Student: The target is a DUF6894 family protein from Sphingomonadales, with this sequence: MAFASLASGLKTRAPPPRGRSRIMPLYFFDTRDNDDFIEDDMGLDFPNLEAVKVEAARSLAELARDVIPGSVKHRLAVEVRDALGPVLRAMMTFEAVILRTA

The binder is a nanobody that starts as: QVQLVESGGGLVQAGGSLRLSCVVSGSISSAPNMGWYRQAPGKQRELVAAIKFGFLINYVDSVKGRFTISKDNAKKTVYLQMNSLKPEDTADYFCNLKDFRTGGYAVWGQGTQVTVSS

Predicted complex (target, then binder):
Amino acid sequence: MAFASLASGLKTRAPPPRGRSRIMPLYFFDTRDNDDFIEDDMGLDFPNLEAVKVEAARSLAELARDVIPGSVKHRLAVEVRDALGPVLRAMMTFEAVILRTA
Amino acid sequence: QVQLVESGGGLVQAGGSLRLSCVVSGSISSAPNMGWYRQAPGKQRELVAAIKFGFLINYVDSVKGRFTISKDNAKKTVYLQMNSLKPEDTADYFCNLKDFRTGGYAVWGQGTQVTVSS
């Protein structure tokens, strides 16, 4: 029992330092709409990068639903970072071109 | 011009419950990022709970399972239901909002005091 716990921690990678207690990384999901920016100061725990990618995509879709109606151009992004810095960026561009009056 | 007004604080015995409300006035998007923070005497202000995009919810570990953040879009109100209160939960509780219509800067309410007696 005790050996199996210690061996797993020692064989695969160094455990995180004691006193910090965060084993699962905390990820921050900043958002952009053109030049506007909202910094995430709460964060979310995720077990791996694949889960982060799925959530970034979902968050980007929700952002688009909220901000796109009523204008013709949006450069949208969800920019994910952790304690070490940038992790991934999910992006989309929406443009509606008015063909009758331009 | 966006303003936040908290209410619902008070004195309660340990094990009791309180429900905090944060009413938003002014022009905001349909899904602002909102959260509850608290500050105990002599301590730094800490995040308690947040709701992003209207659906992504996170809590600080010390309140998980006891506190619930929720919203009522029709009333432009965010709630914090606080159950199984402990003396350690005694603090001023502040509502916070970030939105593209406020330039991405945080807007704070004035706070509401919660005191939990043993």
């Amino acid at each position: 029992m005790a050996f199996a716990s210690l061996a797993s921690g020692l064989k695969t990678r160094a455990p995180p330092p004691r006193g910090r207690s965060r084993i699962m990384p905390l990820y921050f999901f900043d958002t952009r709409d053109n030049d506007d920016f909202i910094e995430d100061d709460m964060g979310l725990d995720f077990p791996n990068l694949e889960a982060v990618k799925v959530e970034a995509a979902r968050s980007l879709a929700e952002l688009a639903r909220d901000v796109i109606p009523g204008s013709v151009k949006h450069r949208l992004a969800v920019e994910v970072r952790d304690a070490l810095g940038p992790v991934l960026r999910a992006m989309m561009t929406f443009e509606a071109v008015i063909l009758r009056t331009a | 011009q966006v303003q936040l007004v908290e209410s619902g604080g008070g004195l309660v015995q340990a094990g009791g419950s309180l429900r905090l409300s944060c009413v938003v006035s002014g022009s905001i998007s349909s899904a602002p990022n909102m959260g509850w923070y608290r500050q105990a005497p002599g301590k730094q202000r800490e995040l308690v709970a947040a709701i992003k995009f209207g659906f992504l919810i996170n809590y600080v570990d010390s309140v998980k399972g006891r506190f619930t953040i929720s919203k009522d879009n029709a009333k432009k109100t965010v709630y914090l239901q606080m159950n199984s209160l402990k003396p350690e939960d005694t603090a001023d509780y502040f509502c916070n909002l970030k939105d593209f219509r406020t330039g991405g800067y945080a807007v704070w309410g004035q706070g509401t005091q919660v005191t939990v007696s043993s």

Tutor: Every verdict on binding here is a prediction drawn from a modeled interface, so structures and outcomes alike are computed, not measured.

Student: What happens with K98→R and D99→F in the binder's CDR3?

Tutor: The variant ranks worse and has no reliable pose. Binder K98 lies against target I38, hydrogen-bonds to the backbone of target E39 and forms a salt bridge with target D41, while binder D99 only grazes that isoleucine. Arginine keeps the charge but may fit poorly, though either substitution could be responsible. The start remains the parent sequence.

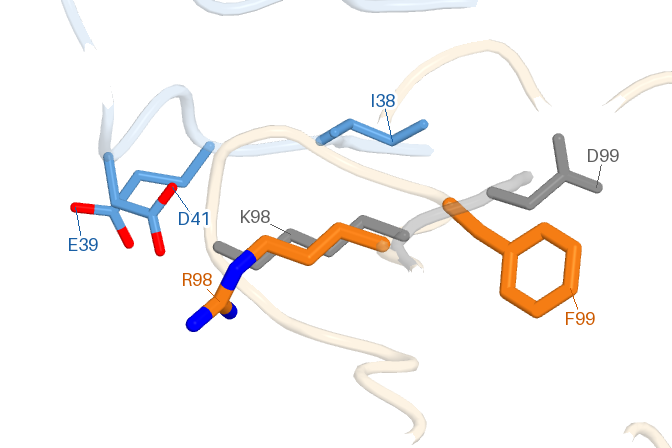
K98→R and D99→F are overlaid on the parent pose near target I38, E39 and D41, with old side chains gray, new ones orange and target residues blue. Throughout, dashed lines are the polar contacts of just the one model drawn; the discussion ignores those that don't recur across predictions.

Student: What about K98→R with F100→H, plus L56→N in CDR2?

Tutor: This also ranks lower, with no dependable placement, and is dropped. Binder F100 covers target T31 to D33 and D36 to I38, and binder L56 rests against target L44 and E55. More polar replacements plausibly weaken that packing.

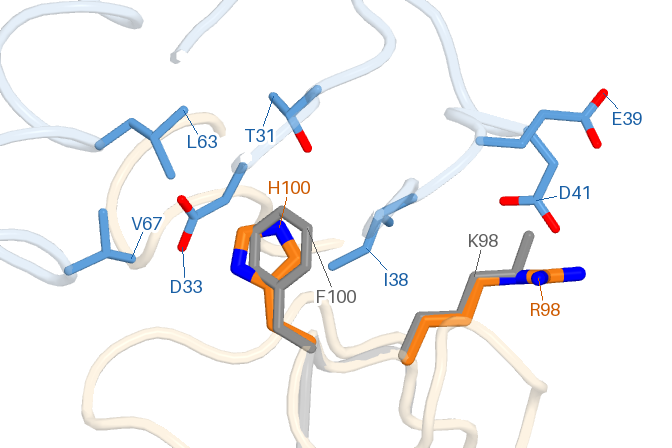
F100→H and K98→R are overlaid on the parent pose near target T31, I38 and D41.

Student: And N33→Y in CDR1 with N58→I in CDR2?

Tutor: It ranks about the same, so the parent sequence stays. Both new side chains reach target M42, and position 58 keeps target L44 but loses its hydrogen bond to the backbone of target G43. The pose shifts, and the gains and losses may cancel.

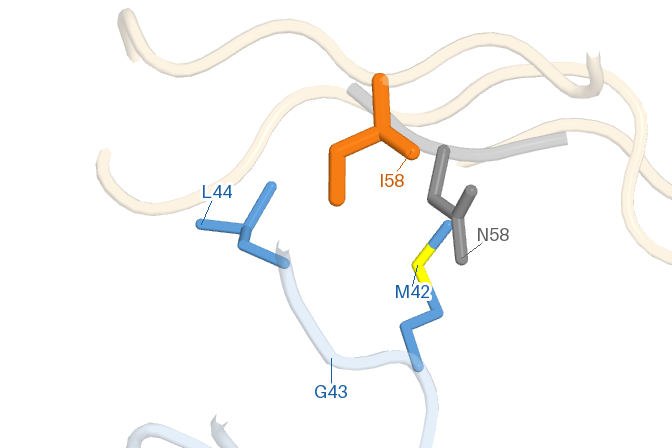
N58→I is shown beside target M42, G43 and L44.

Student: How do S29→G in CDR1 and K52→I and N58→Y in CDR2 fare?

Tutor: They come out behind in the prediction, without a settled pose, and are discarded. Isoleucine cannot replace the salt bridge from binder K52 to target D40, and tyrosine may crowd target G43 and L44. Binder S29 has only a faint contact with target D66 to lose.

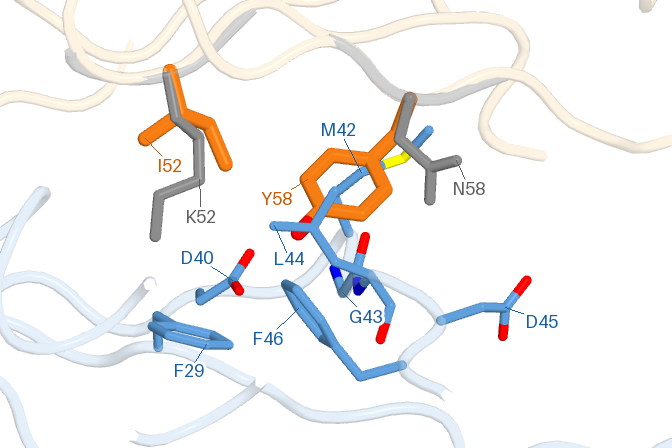
N58→Y and K52→I are overlaid on the parent pose near target D40, G43 and L44.

Student: Suppose the step is L56→F, N58→S and K98→H.

Tutor: That variant is less likely to bind, by the model, which cannot place it reliably. Histidine is shorter than lysine and mostly neutral, so the salt bridge to target D41 probably goes. Both CDR2 substitutions also alter side chains that meet target L44. None is kept.

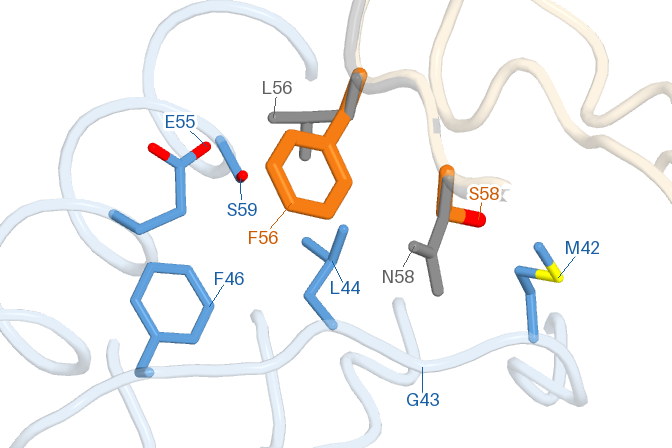
L56→F and N58→S are overlaid on the parent pose near target G43, L44 and E55.

Student: What do F53→Q and N58→W do in CDR2?

Tutor: They rank worse, leave the pose uncertain and are set aside. Glutamine removes the ring that lies against target T31 and S59, and tryptophan may be too bulky beside target G43.

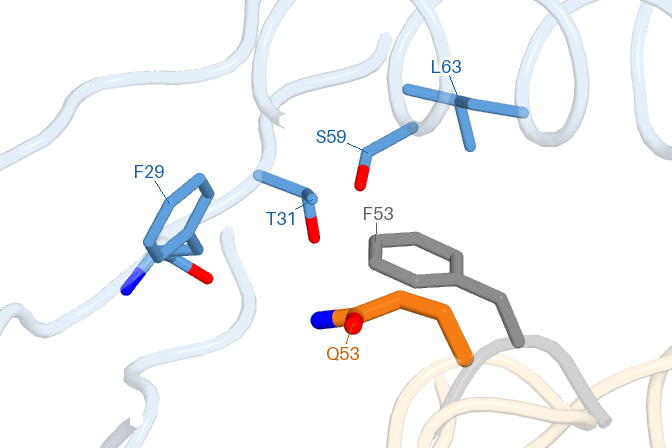
F53→Q is overlaid on the parent pose near target F29, T31, S59 and L63.

Student: And Y59→H in CDR2 with K98→S?

Tutor: The pair is predicted to bind worse, with no trustworthy pose, so the parent sequence is unchanged. Binder Y59 has no consistent target contact, which points suspicion at serine, a short, uncharged stand-in for the lysine that reaches target D41.

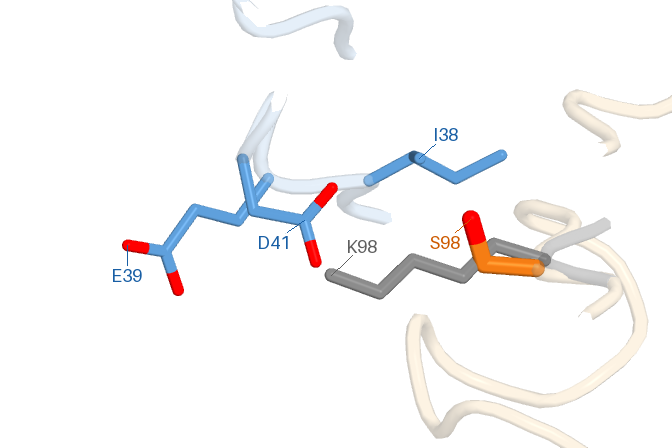
K98→S is overlaid on the parent pose near target I38, E39 and D41.

Student: What comes of K52→H and F55→K in CDR2?

Tutor: This ranks better and becomes the parent sequence. Binder H52 trades the salt bridge with target D40 for a hydrogen bond and adds packing against target M42, which may suit this partly acidic, partly hydrophobic patch. Binder K55 gives up the phenylalanine's contacts with target R58 and E62 and puts a positive charge near that arginine, so its contacts do not explain the gain.

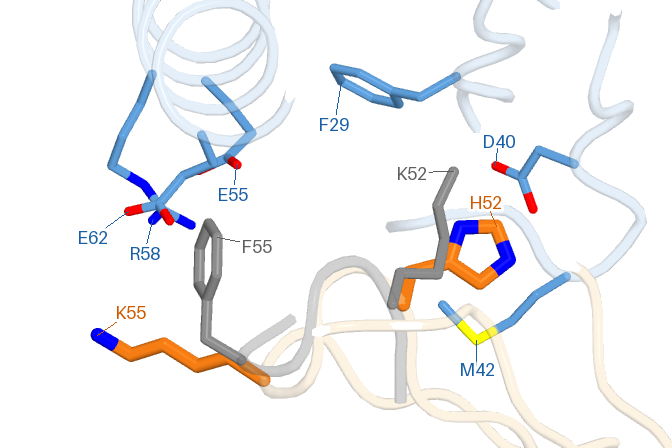
K52→H and F55→K are shown with target D40, M42, R58 and E62.

Student: How about A50→S in CDR2, with N58→F and F100→Y?

Tutor: The variant ranks lower, lacks a reliable pose and is dropped. Binder A50 sits against target M42, and binder F100 now reaches target L63 and V67, so the added hydroxyls may be unwelcome near these nonpolar groups. Phenylalanine at 58 also has no side-chain donor for the backbone of target G43.

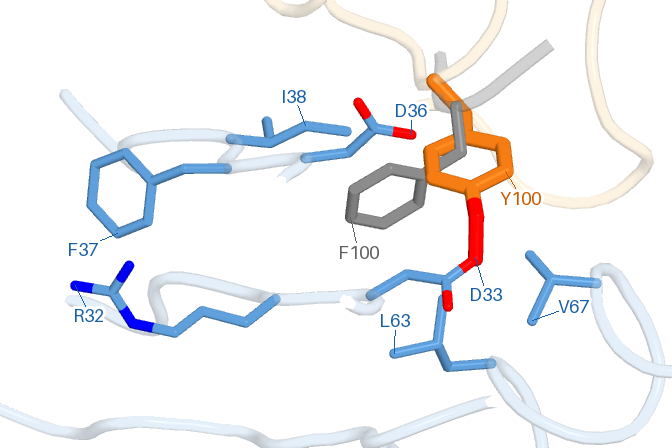
F100→Y is shown with target D33, D36, I38, L63 and V67.

Student: What about S29→N, L56→Q and N58→K?

Tutor: They come out ahead in the prediction, and all carry forward. Binder K58 exchanges the asparagine's contacts with target M42 and G43 for packing against target L26 and L44 and a salt bridge with target D45. Binder Q56 still meets target L44 and E55 and adds a hydrogen bond to the glutamate. Long side chains with polar tips seem suited here, though neither is tested alone. Binder N29 touches target D66 more lightly than serine does.

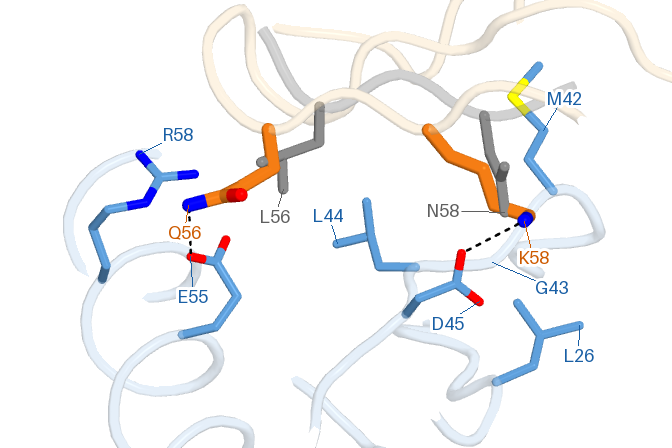
N58→K and L56→Q are shown with target L26, L44, D45 and E55.

Student: Where do I57→T in CDR2 and F100→L lead?

Tutor: The design ranks higher and is the new parent sequence. Binder L100 keeps target D36, F37 and I38 but releases target T31 to D33 and L63, while position 57 still only brushes target L44. Binder P32 gains target T31 and binder H52 gains target F29, although hydrogen bonds to target D40 and E55 disappear. The smaller leucine may let neighboring loops settle closer.

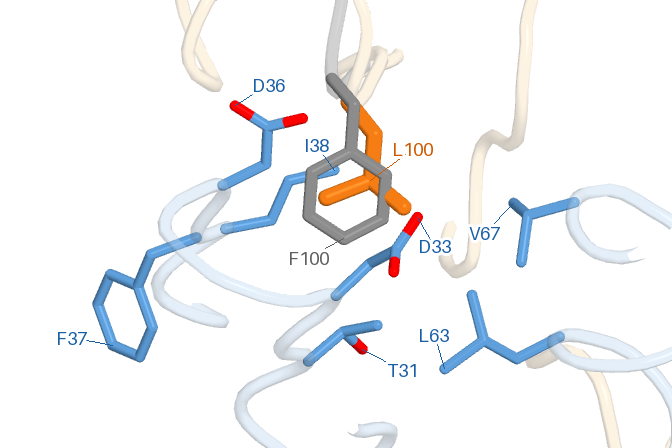
F100→L is shown with target T31, D36, F37 and I38.

Student: And N29→R with D99→Y?

Tutor: That ranks far worse and is not kept. Binder R29 swaps faint contacts with target D66 and V67 for salt bridges with target D33 and D36, and position 99 still just grazes target I38. Binder framework residue L47 loses target M42, but the contacts do not account for so large a drop.

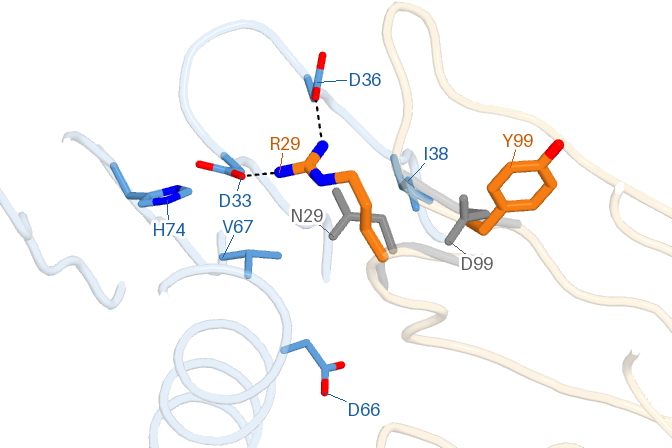
N29→R and D99→Y are shown with target D33, D36, I38 and D66.

Student: What happens with N29→S, plus R101→S in CDR3?

Tutor: This is predicted to bind far better, and it becomes the parent sequence. Local contacts do not explain it: position 29 still skims target D66 and V67, and position 101 has no lasting contact either way. Elsewhere, the backbones of binder H52 and F53 gain hydrogen bonds to target R58, and the histidine trades a bond to target E55 for one to target S59. The effect may be indirect.

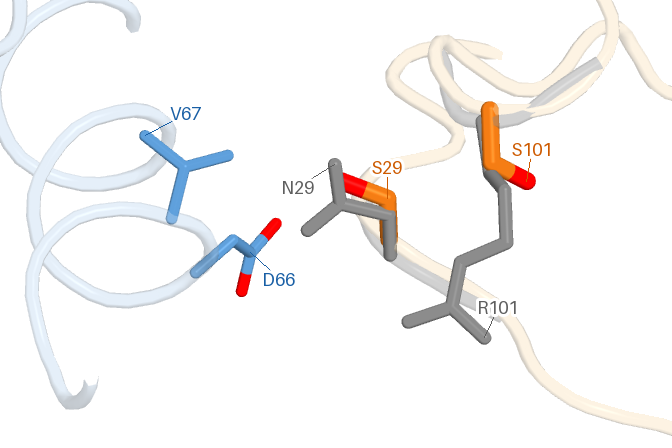
N29→S and R101→S are shown with target D66 and V67.

Student: How does T57→D do alongside K98→H and G103→R in CDR3?

Tutor: It falls far behind in the prediction, with no dependable pose, and is discarded. Binder T57 and G103 only brush target L44 and F37, respectively. Losing the lysine that pairs with target D41 is a likely cause, though the new charges may contribute.

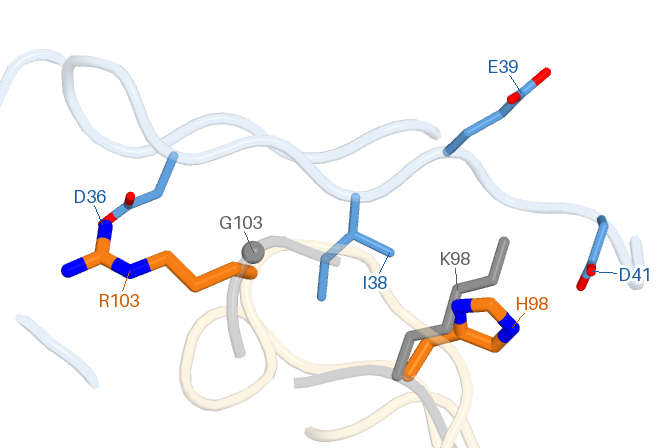
K98→H and G103→R are overlaid on the parent pose near target D36, I38, E39 and D41.

Student: What if Q56→L and L100→F restore the starting residues there?

Tutor: The result ranks far lower, so the parent sequence stands. Binder Q56 by now contacts target F46 and again hydrogen-bonds to target E55, and leucine does neither. Binder F100 recovers its broad footprint, but binder P32 loses target T31 and I38. The larger ring may hold CDR1 away.

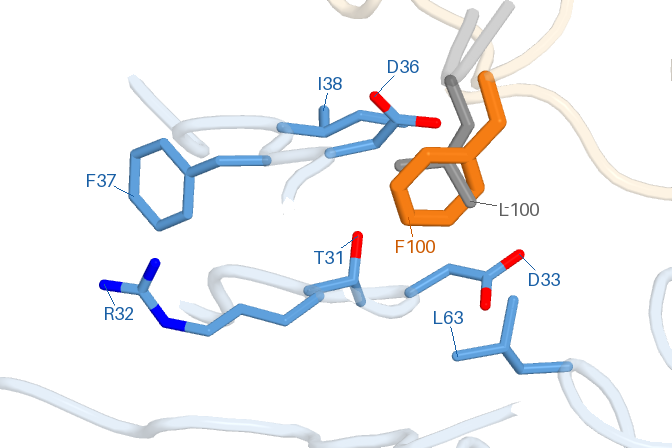
L100→F is shown with target T31, D33, F37, I38 and L63.

Student: And S29→Y and G35→M in CDR1, with K55→E?

Tutor: The variant is far less likely to bind, by the model, and is dropped. Binder Y29 gains a hydrogen bond to target D33, while binder E55 exchanges one like-charge neighbor, target R58, for another, target E62. Binder M35 presses against target M42, which glycine only grazes, but binder N33 and Y37 lose that methionine, perhaps through crowding.

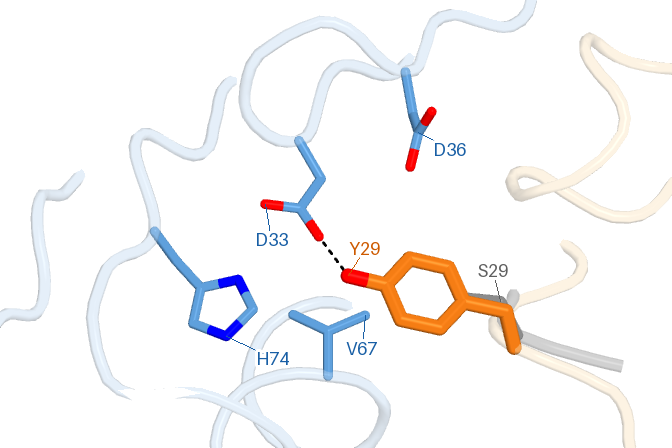
S29→Y is shown with target D33, D36, V67 and H74.

Student: What about L100→I and G104→D in CDR3?

Tutor: They rank far worse, give no reliable pose and are not kept. Isoleucine branches nearer the backbone and may fit target D36 to I38 less well than leucine. Binder G104 lightly touches target F37 and I38, so aspartate would bring negative charge toward an acidic stretch and could also restrict the loop.

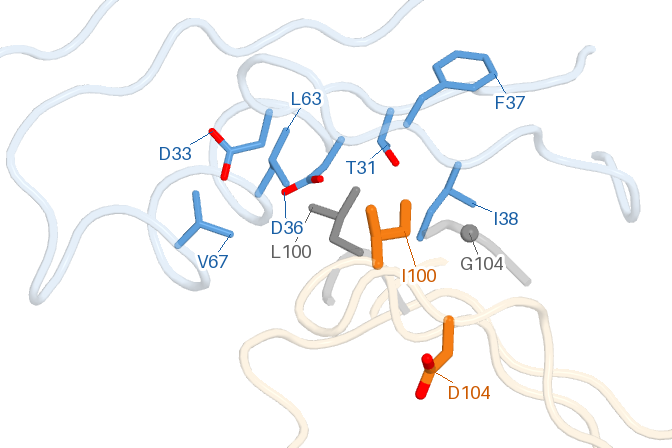
L100→I and G104→D are overlaid on the parent pose near target D36, F37 and I38.

Student: Which design ranks best overall?

Tutor: The parent sequence left by the N29→S and R101→S step: QVQLVESGGGLVQAGGSLRLSCVVSGSISSAPNMGWYRQAPGKQRELVAAIHFGKQTKYVDSVKGRFTISKDNAKKTVYLQMNSLKPEDTADYFCNLKDLSTGGYAVWGQGTQVTVSS

It carries K52→H, F55→K, L56→Q, I57→T, N58→K, F100→L and R101→S. It ranks far better than the start, and its interface is confidently predicted.

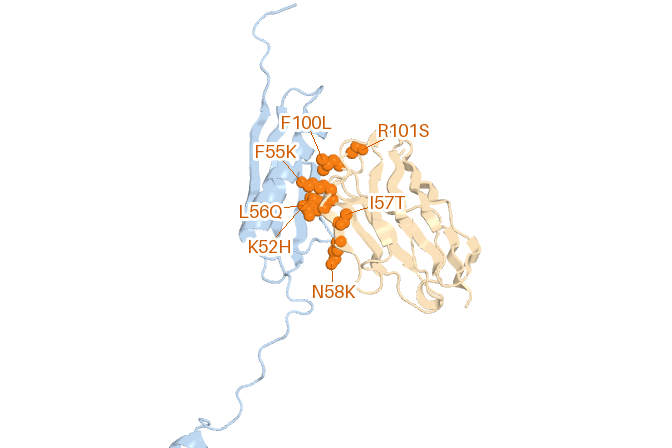
The final complex shows the target in pale blue and the binder in pale orange, with side chains that differ from the start as orange spheres.

Student: So what does this target want from a binder?

Tutor: The predictions favor side chains that cover its exposed hydrophobic residues while pairing with the acids beside them, although no substitution is tested alone. In CDR3, that means lysine at 98 for target I38, E39 and D41, and leucine at 100 for target D36 to I38. In CDR2, they favor lysine at 58 for target L44 and D45, glutamine at 56 for target L44 and E55, and histidine at 52 with phenylalanine at 53 along the target helix around R58 and S59. Binder N33, Y37, L47 and a small A50 surround target M42, while binder S30 hydrogen-bonds to target D66. The best design also has serines at 29 and 101.

The predictions disfavor designs that replace K98, put aromatic rings at 58 or 99, or place bulky residues at 29. They also caution against chasing extra contacts, since a new salt bridge or a larger side chain can come with a lower rank and lost packing elsewhere.